# Side-chain changes in a minibinder against a nucleotidyltransferase domain

The surface covered by this binder is a helix face that runs from hydrophobic to acidic, together with a neighboring strand and a few residues beyond it. It belongs to a polymerase beta nucleotidyltransferase domain-containing protein from Gammaproteobacteria. The 81-residue minibinder meets it with helices 1 and 3.

Target sequence: MTTADSVSSLPANLLGPVRDVLASCPAVRRAVLFGSRALGTHRPNSDIDLCLDAPSLAFADYLKLAATLDELVAPYSLDLVLMHHIENPDFLAHIQRVGVTVYP

Starting binder sequence: SRLELIATGFDFLMETGARTYELMRREGVSPETLRAFLEEVREAAEEFLRKALGTRDILKIIRYIQAAVKRLFEFKREALQ

Predicted structure:
């Protein structure tokens, strides 16, 4: 396990709870941390940026999941995106290059 | 479609507002604060629709939904502190 792994990038008390919520949703194949936390450049209060690989997740269910996770990680801000909604190739390449898989 | 996503997002925002209002009411939040919350829901919904209808970018629409919901949750957390 490296310092760039999910353990070092997420607040220690949140990894387990976040993974438990994601596990309750079968449509989620994996979750990838990106942004400053994946790069290791984050500040203590930096946003939590997660990308979900969940092509079969219904939009209404995605909204519920996003709201649940946002409340769970408060006071941190959560940015939860679906991978298949990303149309910008530079953004997708960024996630693929620097992303840290935190779930499963 | 884009319009279907906007409609679903609006419905989710209004449902979330209703559930959040009821939670705060049951927790004893004052009637004045509850009225202020209803104003917050209305403002968040209007801003969401204005911004979402002004773009073709699906990711932006999704972020506008999430921002609107976050406004409501922040209000709730402050009211219940």
């Amino acid at each position: 396990m490296t310092t760039a792994d999910s353990v070092s990038s997420l607040p220690a008390n949140l990894l387990g709870p976040v993974r438990d919520v994601l596990a309750s949703c079968p449509a989620v194949r994996r979750a990838v941390l990106f942004g400053s936390r994946a790069l290791g450049t984050h500040r203590p209060n930096s946003d939590i940026d997660l990308c979900l690989d969940a092509p079969s997740l219904a939009f209404a269910d995605y909204l519920k999941l996003a709201a649940t996770l946002d409340e769970l990680v408060a006071p941190y801000s959560l940015d939860l995106v679906l991978m298949h909604h990303i149309e910008n190739p530079d953004f997708l390449a960024h996630i693929q290059r620097v992303g840290v898989t935190v779930y499963p | 479609s884009r319009l279907e996503l906007i409609a679903t997002g609006f419905d989710f925002l209004m449902e979330t507002g209703a559930r959040t209002y009821e939670l705060m009411r049951r927790e004893g939040v004052s009637p004045e604060t509850l009225r202020a919350f209803l104003e917050e829901v209305r403002e968040a919904a209007e801003e969401f629709l204005r911004k979402a209808l002004g773009t073709r970018d699906i990711l932006k629409i999704i972020r506008y939904i999430q921002a609107a919901v976050k406004r409501l949750f922040e209000f709730k957390r402050e009211a219940l502190q």

All structures and binding effects described here are computed, not measured. Each mutant is made from the running best, initially the starting binder, and compared with it.

1. What does F12D do in helix 1? It is disfavored by the calculation. The binder's Phe12 lies against the target's Leu63, Lys64 and Ala67, whereas the aspartate mutant has no reliably predicted placement. A short, charged side chain is probably a poor cover for this largely nonpolar patch. The starting binder remains the running best.

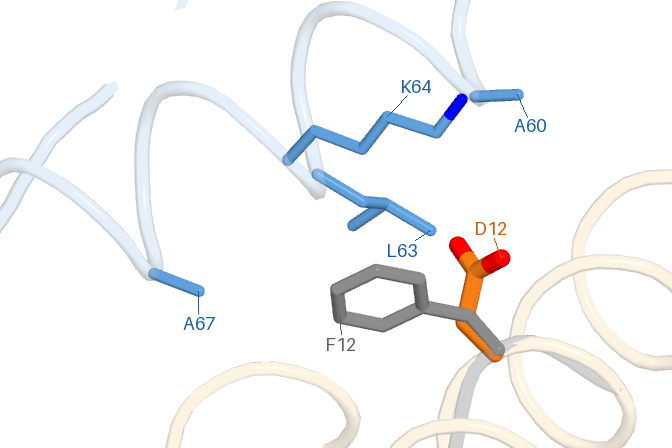
F12D laid onto the earlier pose, with the old side chain gray, the new one orange and target Ala60, Leu63, Lys64 and Ala67 blue. Here and below, any dashes link polar atoms that lie close in one sampled model; the text follows the consensus of the predictions, so the two can differ.

2. How does I62W fare in helix 3? Predicted affinity is lower, and the change is dropped. The binder's Ile62 sits among the target's Phe59, Tyr62 and His85. With tryptophan the complex cannot be modelled with confidence, perhaps because an indole needs more room than these rings leave.

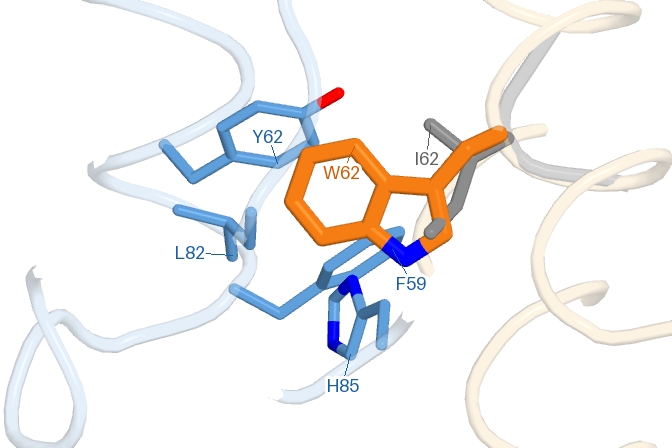
I62W laid onto the earlier pose, beside target Phe59, Tyr62, Leu82 and His85.

3. Does L5I, an exchange of isomers in helix 1, matter? Yes, the modelled interface improves, and this mutant becomes the running best. Leucine and isoleucine both rest on the target's Phe59, so the contacts do not explain the gain. Branching closer to the backbone may suit the ring's position better.

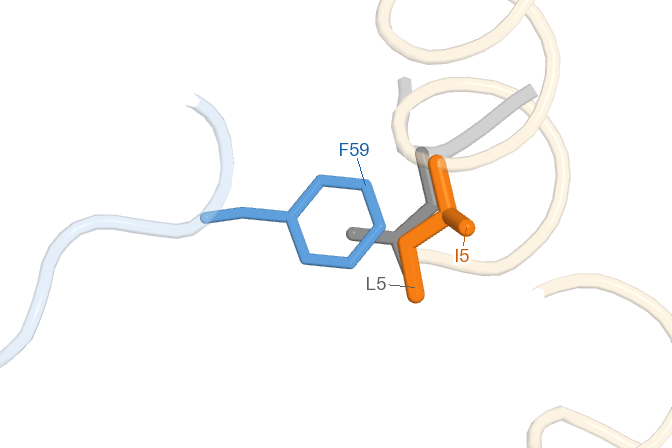
L5I next to target Phe59.

4. What follows from I65M in helix 3? The mutant is far inferior by the score and is set aside. The binder's Ile65 touches the target's Phe59 and Leu63, while methionine yields no dependable binding geometry. Since both side chains are nonpolar, the compact, branched shape of isoleucine seems to matter here.

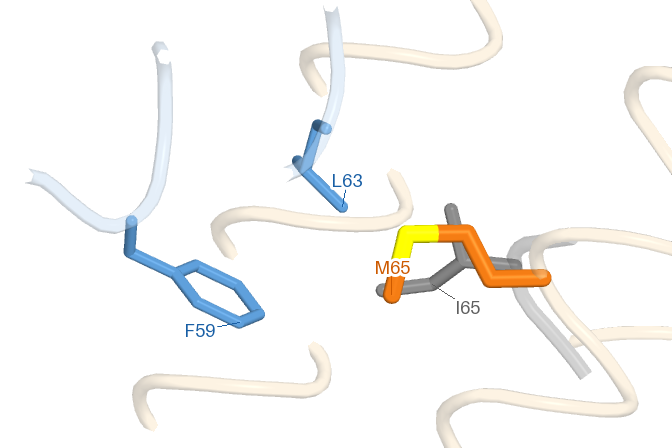
I65M with target Phe59 and Leu63.

5. What is the effect of I58V, which removes one carbon in helix 3? Predicted affinity is about the same. The binder's Ile58 reaches the target's His85, and valine keeps no consistent contact, suggesting that this interaction contributes little in this design. The running best retains Ile58.

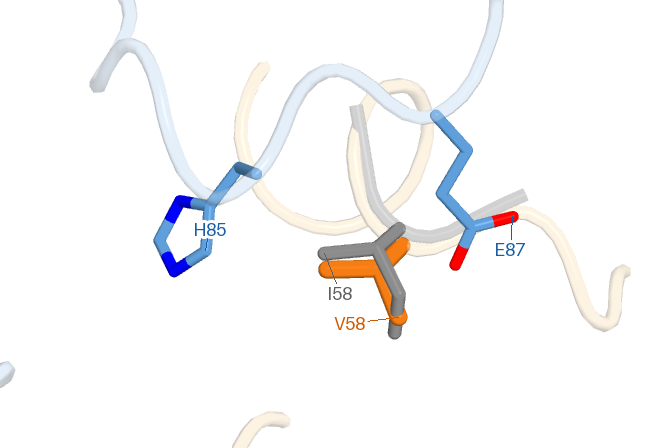
I58V near target His85 and Glu87.

6. How does I62W behave with L5I in place? It is strongly disfavored by the calculation and is not kept. Isoleucine's packing against the target's Phe59, Tyr62 and His85 again gives way to an uncertain complex. The change in helix 1 apparently does nothing to accommodate a bulky ring here.

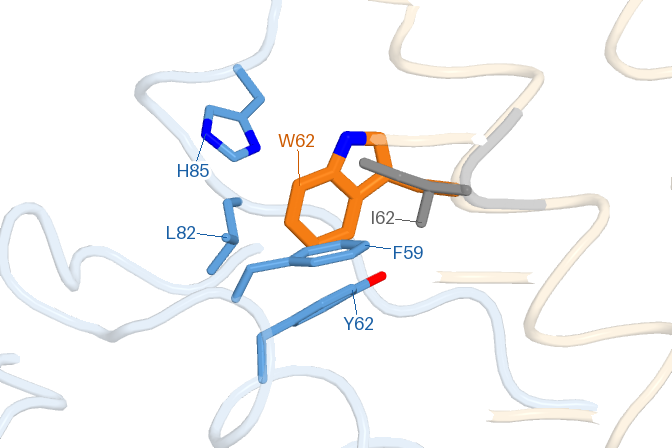
I62W among target Phe59, Tyr62, Leu82 and His85.

7. What happens when F12Y adds a hydroxyl in helix 1? Predicted affinity is much lower, so the binder keeps Phe12. Phenylalanine covers the target's Leu63, Lys64 and Ala67, but the tyrosine mutant cannot be placed reliably. One possible cost is drawing a polar group out of water without giving it a hydrogen-bond partner.

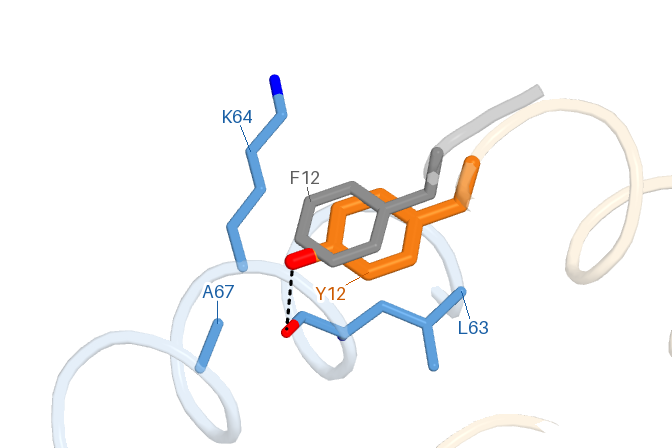
F12Y facing target Leu63, Lys64 and Ala67.

8. How does K70R, which preserves a positive charge in helix 3, compare? It is far superior by the score and becomes the running best. The binder's Lys70, though well engaged in the starting model, only grazes the target's Asp70, Tyr76 and Ser77 in the L5I model. Arginine lies against target Asp70, forms a salt bridge with it and donates a hydrogen bond to the backbone of target Leu78. The binder's Arg77 also gains contact with target Ala74. The longer side chain and its broad guanidinium group plausibly make it easier to hold acid and backbone together.

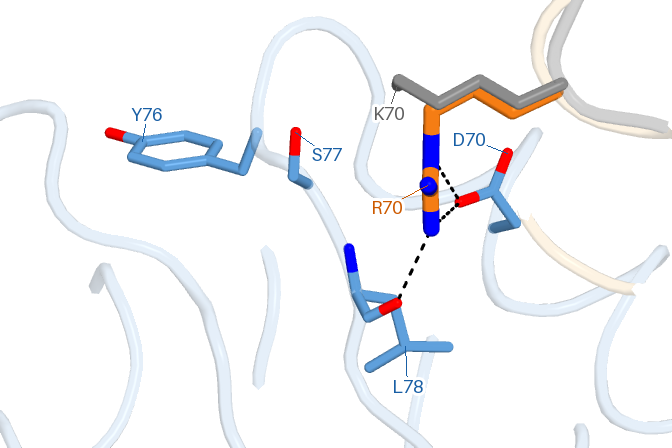
K70R with target Asp70, Tyr76, Ser77 and Leu78.

9. What comes of I62S, which puts a small polar residue in helix 3? The modelled interface improves greatly, and the change joins L5I and K70R in the running best. Serine keeps contact with the target's Tyr62 but gives up its Phe59 and His85. Meanwhile, binder Ile58 settles back against target His85, and binder Gln66 gains packing against target Leu80. A smaller side chain may let the helix seat better, so that its neighbors more than repay the lost contacts.

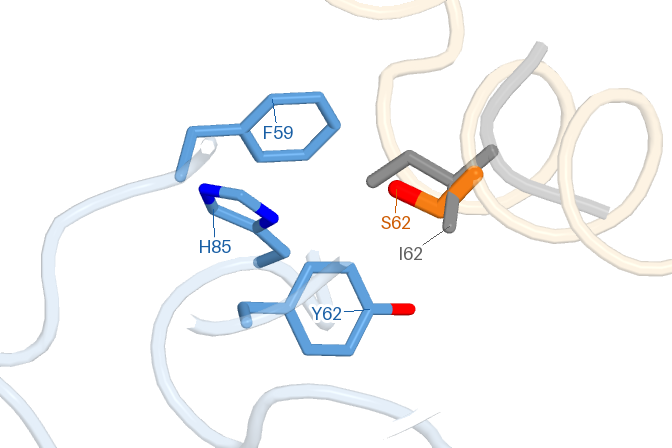
I62S beside target Phe59, Tyr62 and His85.

10. How does the design respond to F73E in helix 3? Predicted affinity is far lower, and the binder's Phe73 stays. Its ring rests on the target's Ala67 and Glu71, whereas glutamate brings a negative charge close to that same Glu71. Packing also disappears between binder Gln66 and target Leu80, and between binder Arg70 and target Asp70 and Ser77. Repulsion and the missing ring probably unsettle this whole stretch of helix.

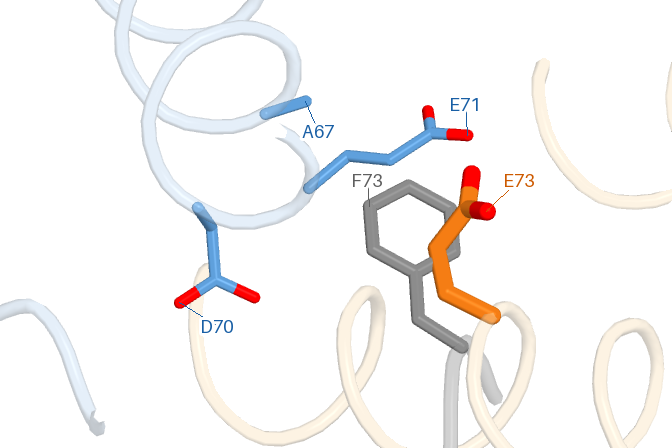
F73E opposite target Ala67, Asp70 and Glu71.

11. Where does I5M in helix 1 leave the design? It is roughly level by the score, and the binder's Ile5 is retained. Methionine leans on the target's Phe59 just as isoleucine does. This position appears to accept more than one nonpolar shape, so branching alone cannot account for isoleucine's earlier advantage over leucine.

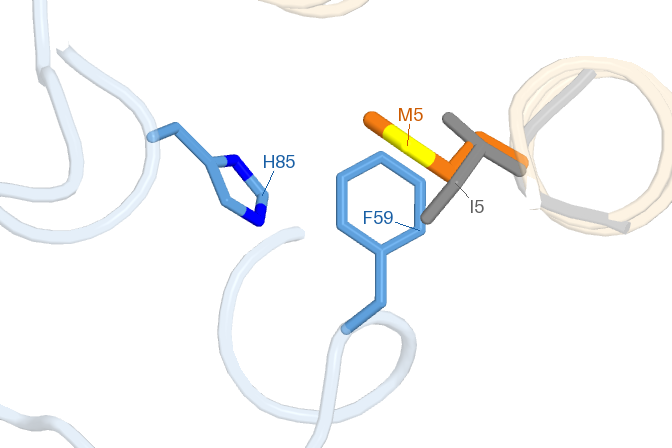
I5M with target Phe59 and His85.

12. What does F12Y do now that K70R and I62S are present? The modelled interface deteriorates, and the change is dropped. This time tyrosine has a defined position against the target's Leu63, Lys64 and Ala67, the same partners as phenylalanine. The contacts therefore leave the loss unexplained, although an unsatisfied hydroxyl would fit both tyrosine results.

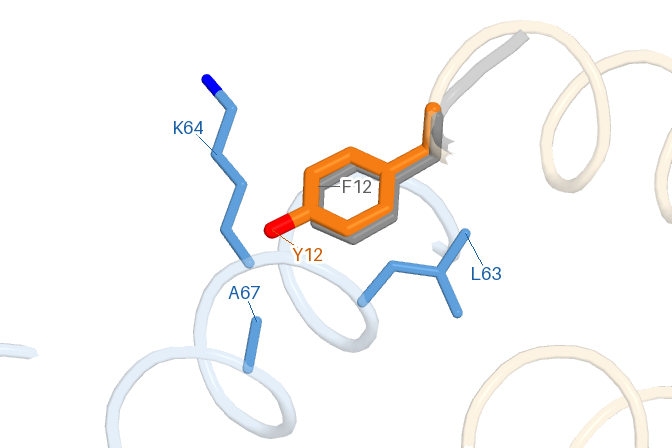
F12Y alongside target Leu63, Lys64 and Ala67.

13. What results when R63G removes a side chain from helix 3? Predicted affinity is essentially unchanged. The binder's Arg63 touches the target's Asp79 and forms a salt bridge with it, while glycine has no lasting partner. However, binder Arg70 now pairs with target Asp79, and binder Leu59 reaches target His85, which may offset the loss. The running best keeps Arg63.

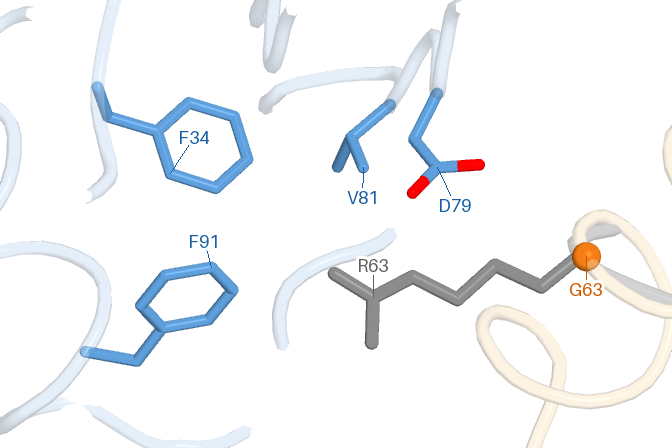
R63G near target Phe34, Asp79, Val81 and Phe91.

14. And when G9N adds a side chain to helix 1? The calculation strongly disfavors it, so the binder's Gly9 remains. Glycine just brushes the target's Leu63, and the asparagine mutant finds no trustworthy arrangement on the target. Glycine may be useful for the space it leaves, allowing the helix to approach a nonpolar surface closely.

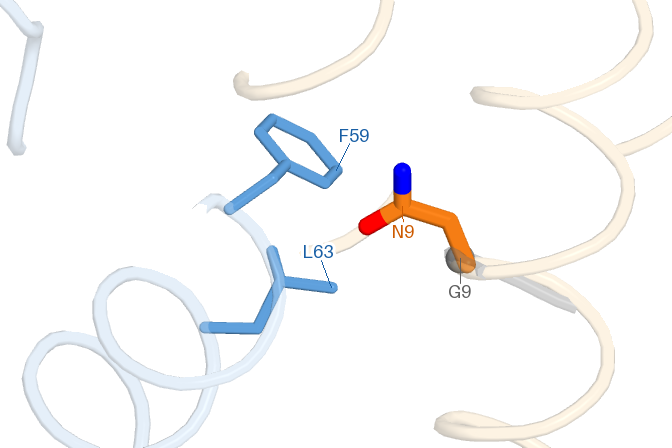
G9N laid onto the earlier pose, by target Phe59 and Leu63.

15. How is R63H in helix 3 judged? The calculation is about indifferent, and the running best stands. Histidine only skims the target's Asp79, losing arginine's salt bridge, while binder Leu59 trades contact with target Val81 for target His85. Together with the glycine mutant, this suggests that the salt bridge from binder position 63 is dispensable.

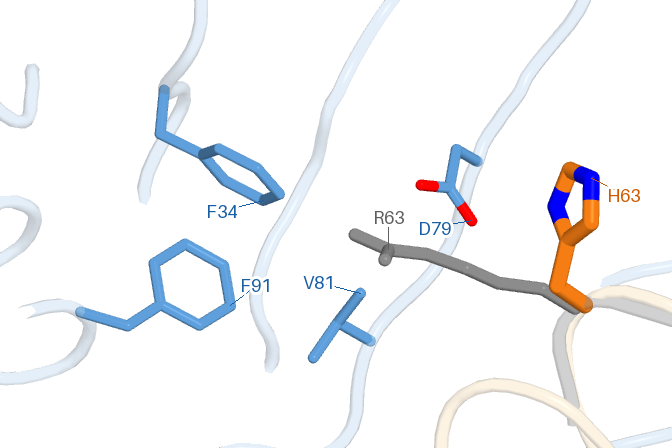
R63H with target Phe34, Asp79, Val81 and Phe91.

16. What is the consequence of I65Q in helix 3? Predicted affinity is much lower, and the mutant is discarded. Isoleucine fits against the target's Phe59 and Leu63, but with glutamine the binder's placement is uncertain. Glutamine is flexible like methionine and adds a polar amide, which probably suits this hydrophobic site poorly.

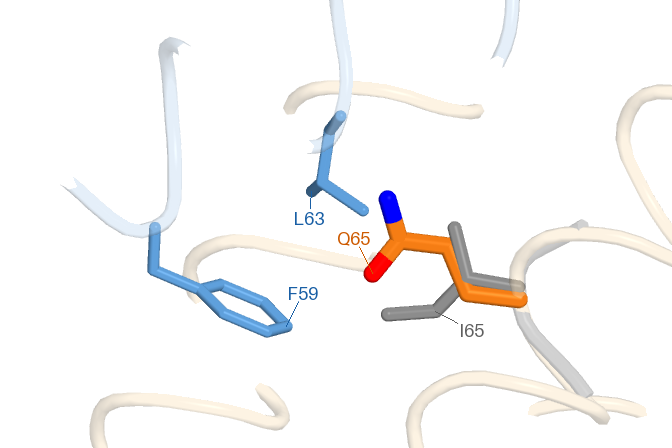
I65Q laid onto the earlier pose, facing target Phe59 and Leu63.

17. How does Q66W in helix 3 turn out? The modelled interface deteriorates sharply, so the binder keeps Gln66. Glutamine hydrogen-bonds to the target's Tyr62 and Leu80 backbone while touching its Ala66 and Leu80. Tryptophan instead lies on target Leu63, Ala66 and Ala67 without those bonds. The binder's Phe12, Ser62 and Arg70 also lose packing against target Ala67, Tyr62 and Ser77, respectively. The added nonpolar surface seems a poor exchange for well-placed hydrogen bonds and undisturbed neighbors.

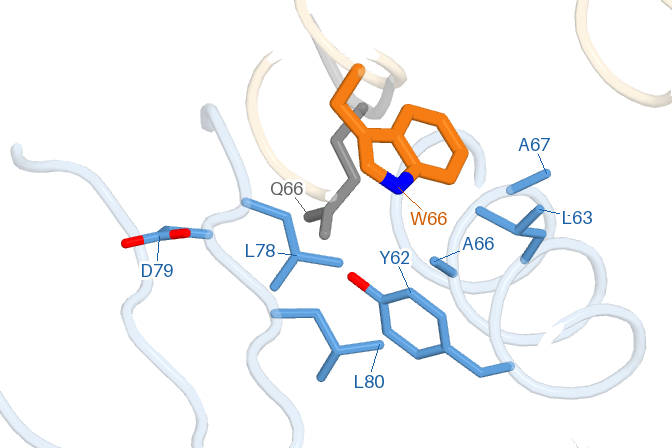
Q66W among target Tyr62, Leu63, Ala66, Ala67 and Leu80.

18. What does an aromatic ring bring to helix 3 in I65Y? The mutant is far inferior by the score and is not carried forward. Tyrosine touches the target's Leu63 and hydrogen-bonds to its backbone, but lacks isoleucine's contact with target Phe59. Target Ala67 now meets binder Val69 instead of binder Phe12. The new hydrogen bond apparently cannot make up for the altered hydrophobic fit.

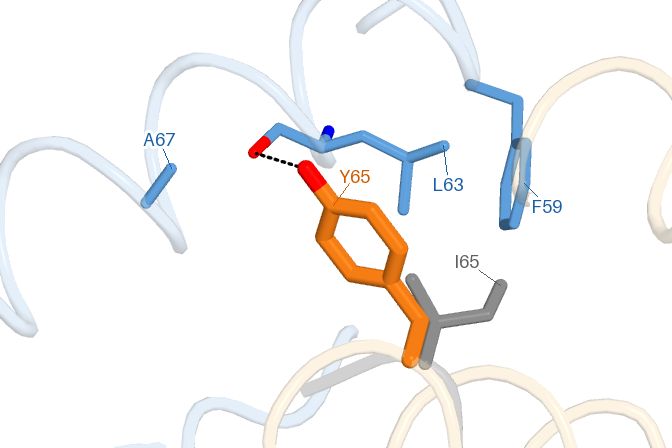
I65Y beside target Phe59, Leu63 and Ala67.

19. How does S62Y in helix 3 perform? It is heavily disfavored by the calculation, and the binder's Ser62 stays. Serine touches only the target's Tyr62, whereas the new tyrosine also reaches target Phe59 and His85 and hydrogen-bonds to the latter. Yet binder Ile58 loses target His85, and binder Gln66 loses target Ala66. As with tryptophan, bulk here may keep the helix from seating well, even when the side chain itself gains partners.

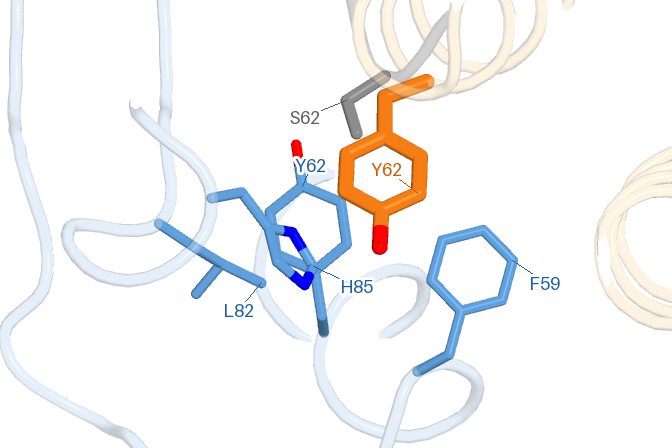
S62Y with target Phe59, Tyr62, Leu82 and His85.

The best design overall is L5I/I62S/K70R. Its predicted affinity is far higher than that of the starting binder, and its interface is modelled with confidence.

Final binder sequence: SRLEIIATGFDFLMETGARTYELMRREGVSPETLRAFLEEVREAAEEFLRKALGTRDILKISRYIQAAVRRLFEFKREALQ

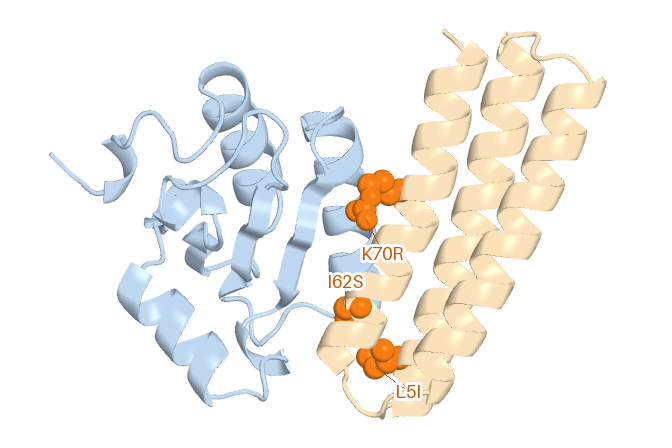
The whole final complex, with the target pale blue, the binder pale orange and the side chains of L5I/I62S/K70R as orange spheres.

On the hydrophobic part of the target helix, the predictions favor closely fitted nonpolar side chains. Binder position 65 prefers isoleucine to methionine, glutamine or tyrosine against target Phe59 and Leu63. Binder position 12 prefers phenylalanine to tyrosine or aspartate, and position 5 does equally well with isoleucine or methionine. Small residues are favored at binder positions 9 and 62, where glycine and serine probably leave room for a close approach.

Along the target strand, the predictions favor polar side chains that reach its backbone: binder Gln66 at target Leu80, and binder Arg70 at target Leu78. At the acidic end of the target helix, they favor binder Phe73 over target Ala67 and Glu71. The binder's Lys76 pairs with that glutamate, although its contribution is untested. Binder position 63 tolerates glycine or histidine, and position 58 tolerates valine, at least before K70R and I62S are added.

The calculations argue against large rings at binder positions 62, 65 and 66, polar groups at 9, 12 and 65, and a negative charge at 73. They also discourage gaining contacts for one side chain at the expense of its neighbors' fit.